Side-chain substitutions in a minibinder for a PadR family transcriptional regulator

Target, a PadR family transcriptional regulator: MAKPADLLQGTLDMLILKAVSLGPLHGYGVLLRIQQISRKRLEIQQGSLYPALYRLEHQGLIESEWGESENKRRARFYRLTAAGRRQLQQETRNWNRMADIIAGILETRPDET

Starting binder: MTPVERFLAEVKELYKEAEKQAKDIGLDEKPEIKRRLERVKELLDAGPDTEAAVRDIYDQVMFIFDLLASQ

Predicted complex (target, then binder):
């Protein structure tokens, strides 16, 4: 098994927005969802997560409130705001476009020039 | 009280709540939970006096709540 990839700079916020978009989550749950979806191929440091949650909330892209898990344990749950959903959609479109461009360049064969 | 002192008081209250929840559900002696509770106590005992230091402790307390909720 190859080592987990380092997170590409500037992508953590987008991944947090995506994880939260799939349903309300407490903070550690956001990290776990990203790791689960990537099948542990991305490593996210706890020390990067909570400052990013604070930043995204300060920007109005997510919001939080105290709630209870199904086990009646107090936790802070996050969800997207309308602005956060719009930002996620834009970031997703931008990423997909750039990934397509880069993939096409990398896959160009000598007989296709 | 200054805004930092008010925030610190809030974080101290949250720490007490996290510790109580851990004990009530029987997770306070789990090694990772115990280690993190002890670390927060050390940081609080050190007399933090900047917003950044208090924010870091707040983040660690929130992580403990999240760990307890995920068990």
């Amino acid at each position: 098994m190859a080592k987990p990839a380092d997170l590409l700079q500037g992508t953590l916020d987008m991944l947090i927005l995506k994880a939260v978009s799939l349903g309300p989550l407490h903070g550690y749950g956001v990290l776990l969802r990203i790791q689960q979806i990537s099948r542990k191929r991305l490593e996210i440091q706890q020390g990067s997560l909570y400052p990013a949650l604070y930043r995204l909330e300060h920007q109005g892209l997510i919001e939080s409130e105290w709630g209870e898990s199904e086990n009646k344990r107090r936790a802070r749950f996050y969800r997207l705001t309308a602005a956060g959903r719009r930002q996620l959609q834009q970031e997703t479109r931008n990423w997909n476009r750039m990934a397509d461009i880069i993939a096409g360049i990398l896959e160009t064969r000598p007989d296709e020039t | 009280m200054t805004p930092v002192e008010r925030f610190l008081a809030e974080v101290k209250e949250l720490y007490k709540e996290a510790e109580k929840q851990a004990k009530d559900i029987g997770l306070d002696e789990k090694p990772e939970i115990k280690r993190r509770l002890e670390r927060v106590k050390e940081l609080l005992d050190a007399g933090p006096d900047t917003e950044a230091a208090v924010r870091d402790i707040y983040d660690q307390v929130m992580f403990i709540f999240d760990l307890l909720a995920s068990q």

All structures and binding outcomes described here are computed predictions, not measurements.

1. Problem: The starting binder is the first parent sequence. Its last residue, Q71, hydrogen-bonds through its backbone to target N71 and R73. Is predicted binding lower or higher after Q71A? Solution: Neither; it is essentially the same, and the parent sequence stays. A71 keeps both bonds, which need no particular side chain.

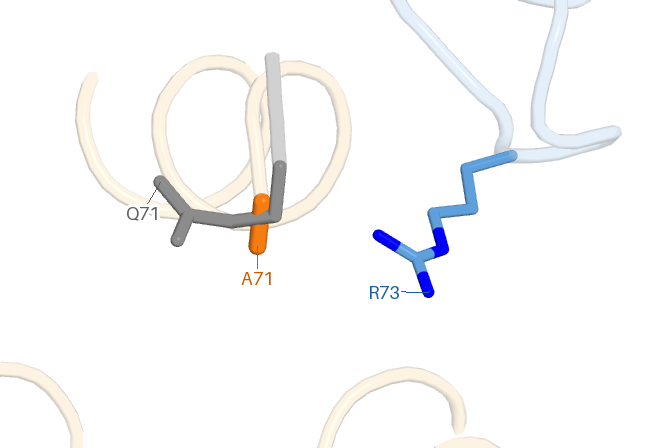
Q71A beside target R73, with the old side chain in gray, the new one in orange and the target in blue. The close-ups each come from a single predicted structure, whose polar contacts are dashed; some don't hold up in repeat predictions, and the text doesn't count them.

2. Problem: Binder M62, in helix 3, rests against target Y50 and W66. What is M62R likely to do to binding? Solution: Likely diminish it. The candidate cannot be placed reliably on the target, but a charge is plausibly unwelcome where a nonpolar side chain meets these rings.

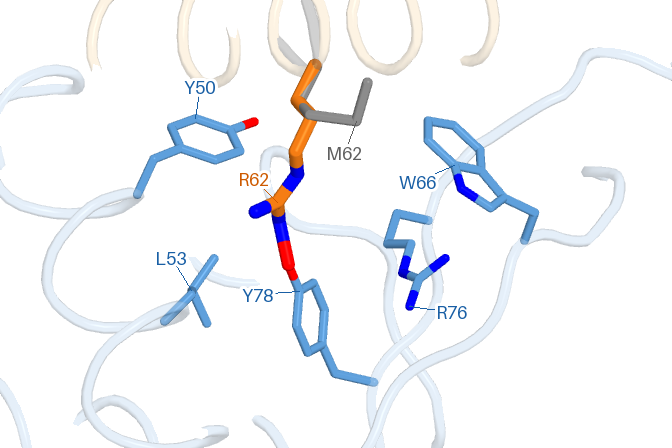
M62R among target Y50, L53, W66, R76 and Y78.

3. Problem: Binder D59, also in helix 3, lies against target Y50. Is D59F neutral as far as binding goes? Solution: No, it is predicted to be highly beneficial, and it joins the parent sequence. F59 spans target Y50, P51 and Y54, and binder Y58 now meets Y54 too. An aromatic side chain probably suits this patch of rings much better than a carboxylate.

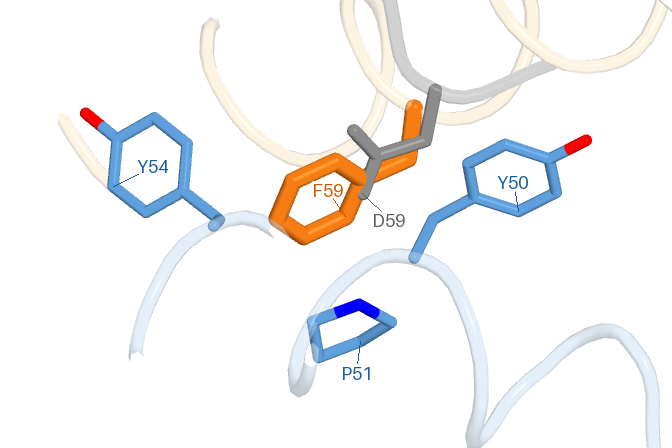
D59F with target Y50, P51 and Y54.

4. Problem: Binder D66 touches target H26, G27 and Y28, hydrogen-bonding to Y50 and the backbone of G27 and Y28. The backbone of binder A69 bonds to target N71. True or false: D66N/A69S would outperform the parent sequence. Solution: False, it is predicted to underperform badly. No dependable binding geometry emerges, and this candidate alone cannot divide the blame between its substitutions.

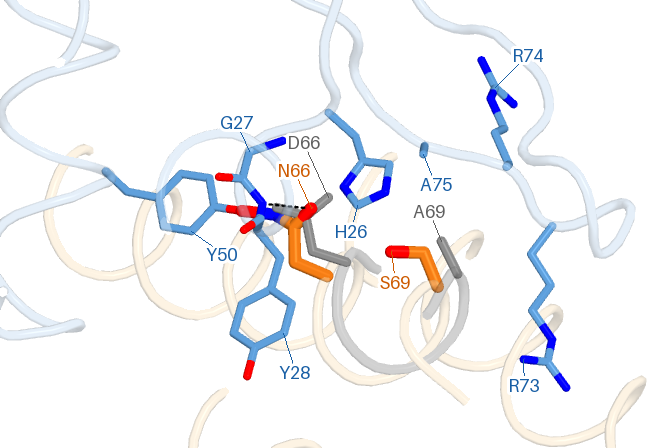
D66N/A69S near target H26, G27, Y28, Y50 and R73 to A75.

5. Problem: D66P puts proline in place of that hydrogen-bonding aspartate in binder helix 3. Which is expected to bind more strongly, candidate or parent sequence? Solution: The parent sequence, by far. The candidate's placement is uncertain. Proline cannot make the carboxylate's hydrogen bonds and may also distort the helix.

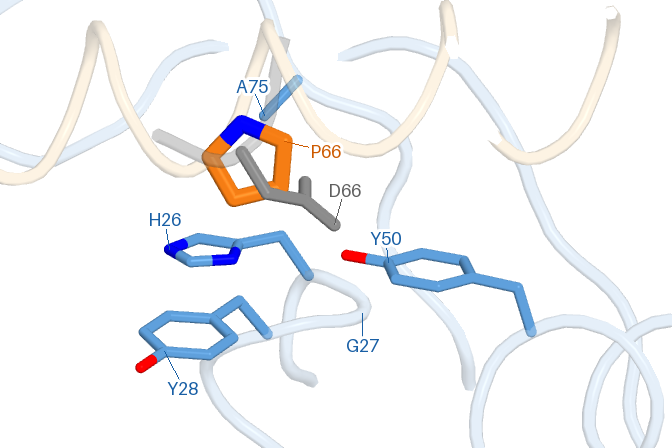
D66P laid onto the parent sequence's pose, with target H26, G27, Y28, Y50 and A75.

6. Problem: Binder A69, near the end of helix 3, reaches target N71 through a backbone hydrogen bond. Is predicted binding lower or higher after A69K? Solution: Much lower. There is no trustworthy model of the complex to explain why. Lysine may be too long here, or be repelled by target R73 and R74.

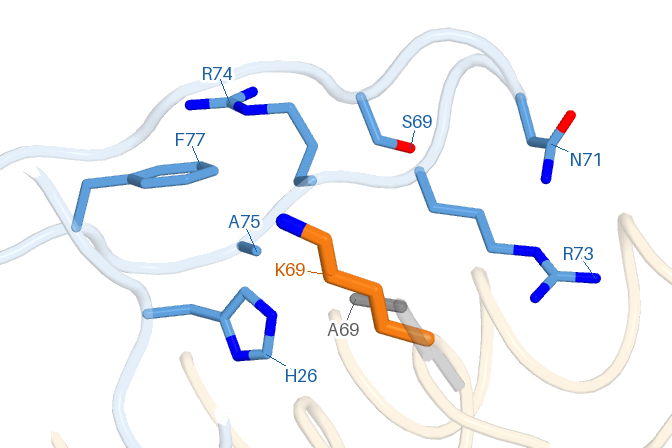
A69K amid target H26, S69, N71, R73 and R74.

7. Problem: Binder L14, in helix 1, contacts target W66, while binder F59 covers target Y50, P51 and Y54. What is L14R/F59T likely to do to binding? Solution: Likely diminish it sharply. R14 sits near the like charge of target R76, and T59 retains only Y50. Repulsion and lost packing could both contribute, even though binder F7 now reaches Y54.

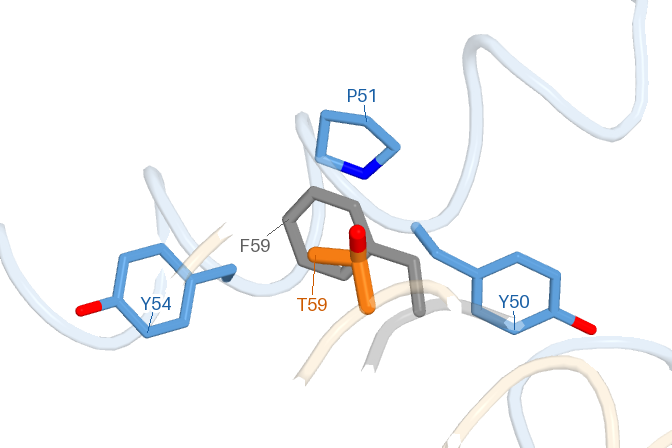
F59T with target Y50, P51 and Y54.

8. Problem: Binder Y58, in helix 3, leans on target Y54. Is Y58M neutral for binding? Solution: Yes, it is predicted to be neutral, and the parent sequence keeps Y58. M58 also meets Y54, suggesting that this contact does not require a ring.

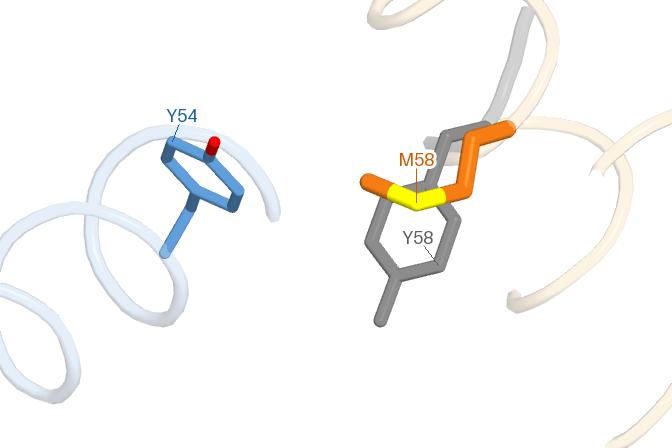
Y58M beside target Y54.

9. Problem: Binder loop residue L27 grazes target R73, and binder F63, in helix 3, nestles against target Y28, Q46 and Y50. True or false: L27D/F63V would outperform the parent sequence. Solution: False, it is predicted to fall far short. D27 makes no lasting contact, V63 reaches only Y50, and binder Q21 loses its packing against target R73 and R74. Valine is probably too small, though the loop substitution may also cost something.

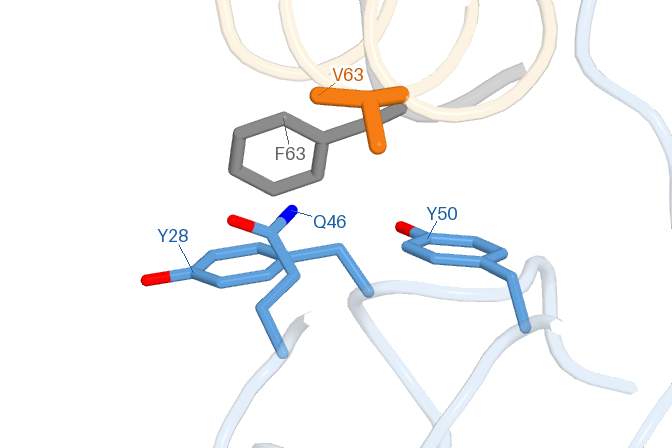
F63V with target Y28, Q46 and Y50.

10. Problem: Binder Q21, in helix 1, lies along target R73 and R74 and hydrogen-bonds to the R74 backbone. Binder F59 covers target Y50, P51 and Y54. Rank Q21Y/F59L against the parent sequence: which binds more strongly? Solution: The parent sequence, by a wide predicted margin. The candidate finds no convincing position. Tyrosine may disrupt the hydrogen bond, or leucine may cover less surface, but the effects cannot be separated.

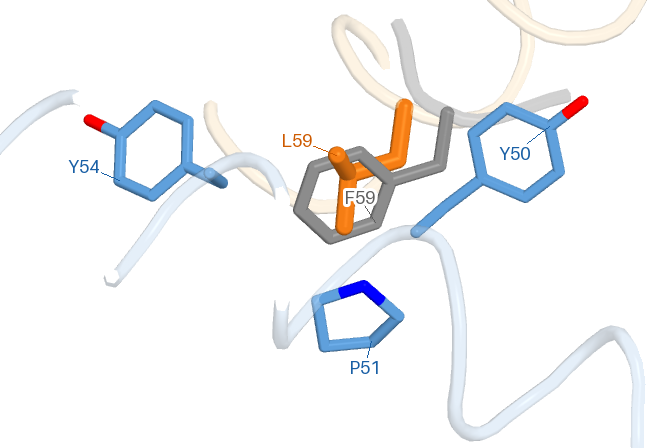
F59L with target Y50, P51 and Y54.

11. Problem: In binder helix 1, E17 forms a salt bridge with target R74, and I25 touches target R73. Is predicted binding lower or higher after E17Q/I25V? Solution: Higher, and both substitutions enter the parent sequence. Q17 hydrogen-bonds to R74 and V25 still touches R73, while binder Q71 loses its backbone bond to R73. These contacts do not explain the gain.

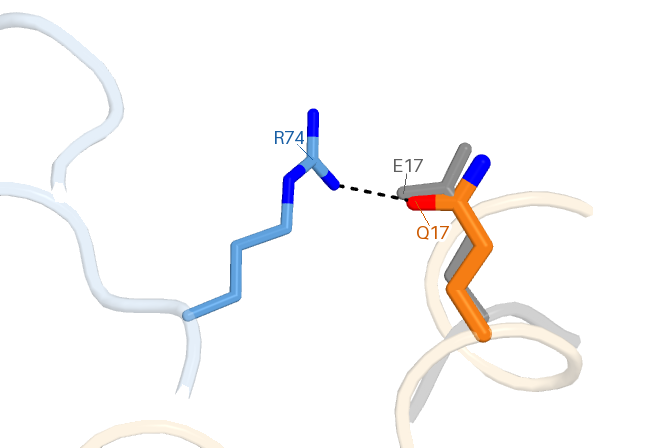
E17Q beside target R74.

12. Problem: Binder F63 sits against target Y28, Q46 and Y50. What is F63D likely to do to binding? Solution: Likely diminish it greatly. D63 only brushes those residues. As with valine, the shorter side chain probably leaves the site underfilled, and aspartate adds a charge that prefers water.

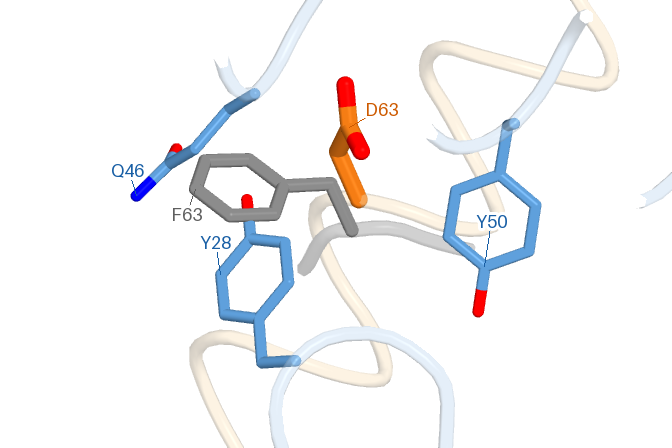
F63D with target Y28, Q46 and Y50.

13. Problem: In the current parent sequence, M62 contacts target Y50, W66 and R76. Is M62L neutral for binding? Solution: No, it is predicted to be beneficial and is carried forward. L62 keeps Y50 and W66 but gives up R76; binder F65 gains contact with target R74, and binder D66 loses its packing against target G27. Leucine, less flexible than methionine, may fit the rings with less loss of freedom.

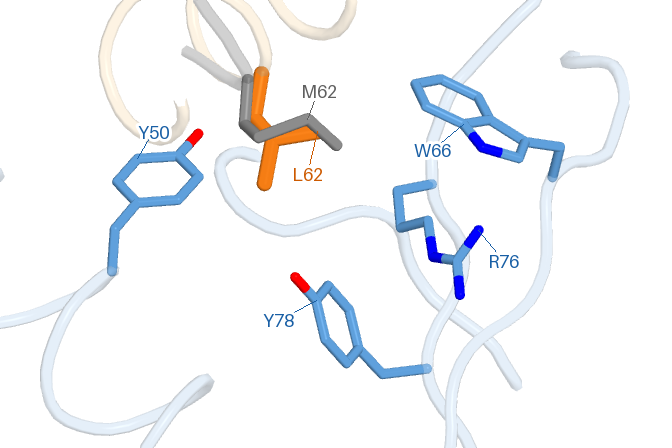
M62L among target Y50, W66, R76 and Y78.

14. Problem: Binder V25 touches target R73, and binder L62 meets target Y50 and W66. True or false: V25Y/L62W would outperform the parent sequence. Solution: False, it is predicted to do far worse. Y25 keeps R73 and hydrogen-bonds to the target K72 backbone. W62 contacts target Y50, R76 and Y78, but both it and binder L14 lose W66. Tryptophan may be too bulky, although its effect is not isolated.

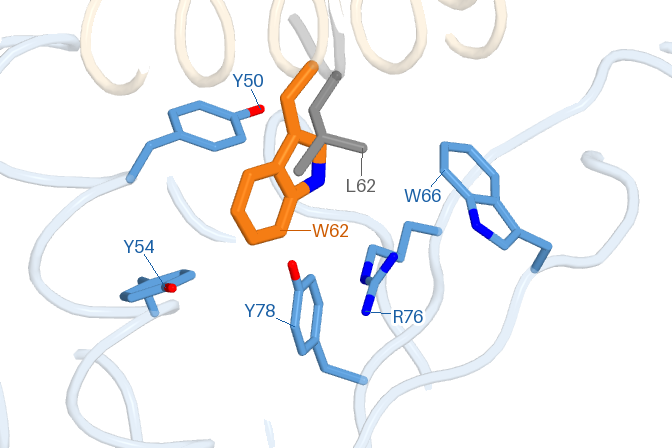
L62W among target Y50, Y54, W66, R76 and Y78.

15. Problem: V25A/F59N shrinks binder V25, beside target R73, and binder F59, over target Y50, P51 and Y54. Which is expected to bind more strongly, candidate or parent sequence? Solution: The parent sequence. A25 scarcely reaches R73, and N59 keeps only Y50. Lost packing at either site probably outweighs a new backbone bond from binder A69 to target S69.

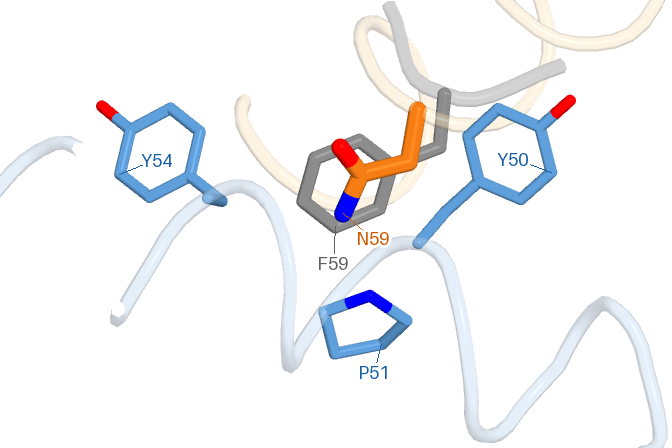
F59N with target Y50, P51 and Y54.

16. Problem: Binder Q17 hydrogen-bonds to target R74, and the backbone of binder L68, in helix 3, bonds to target R73. Is predicted binding lower or higher after Q17E/L68S? Solution: Neither; it is about the same, so the parent sequence stands. E17 restores the salt bridge, S68 only skims R73, and binder A69 now rests against R73. The substitutions may each matter little, or they may cancel.

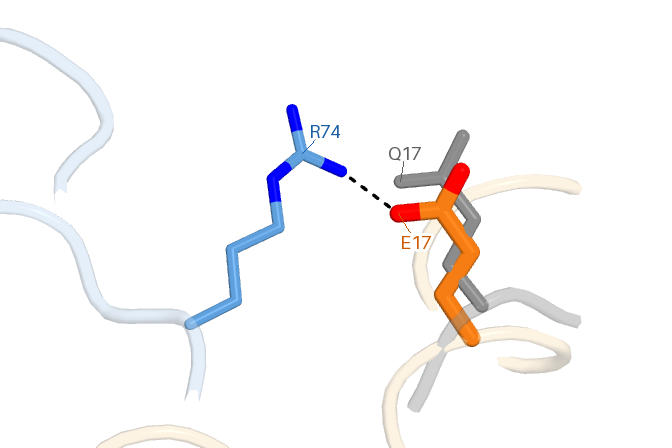
Q17E beside target R74.

17. Problem: Binder D66 touches target H26 and Y28 and hydrogen-bonds to target Y50 and the G27 and Y28 backbone. What is D66N alone likely to do to binding? Solution: Likely diminish it severely. N66 keeps H26 and Y50 and bonds to the target R76 backbone, but loses the bonds to G27 and Y28. Those residues begin a target helix, whose exposed NH groups probably favor a carboxylate over a neutral amide.

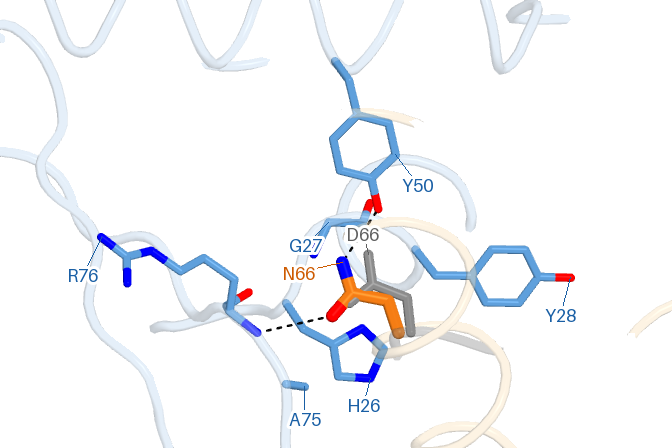
D66N with target H26, G27, Y28, Y50, A75 and R76.

The best design overall carries E17Q/I25V/D59F/M62L and is predicted to bind far better than the starting binder.

Final binder: MTPVERFLAEVKELYKQAEKQAKDVGLDEKPEIKRRLERVKELLDAGPDTEAAVRDIYFQVLFIFDLLASQ

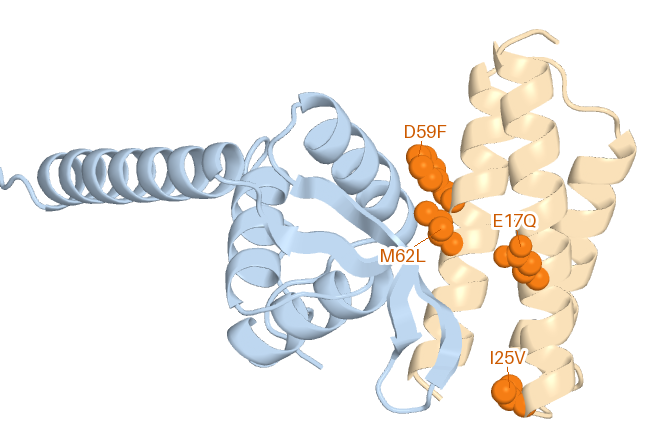
The final complex, with the target in pale blue, the binder in pale orange and the side chains that differ from the start as orange spheres.

The predictions favor a binder whose helix 3 pairs nonpolar packing with a precise polar anchor. That anchor is aspartate at binder position 66, facing the target G27 and Y28 backbone; neither asparagine nor proline replaces it. Phenylalanine is favored at 59, over target Y50, P51 and Y54, and at 63, against target Y28, Q46 and Y50. Leucine is the best residue tried at 62, beside target Y50 and W66.

Binder helix 1 supports this core, with L14 on target W66 and Q17, Q21 and V25 along target R73 and R74, though the gain from Q17 and V25 is seen only as a pair. Binder positions 58 and 71 tolerate the substitutions tried. The predictions argue against aspartate at 59 or 63, arginine at 62 and lysine in place of A69. Paired substitutions also suggest, less firmly, avoiding smaller side chains at 59 and 63, tryptophan at 62 and a positive charge at 14.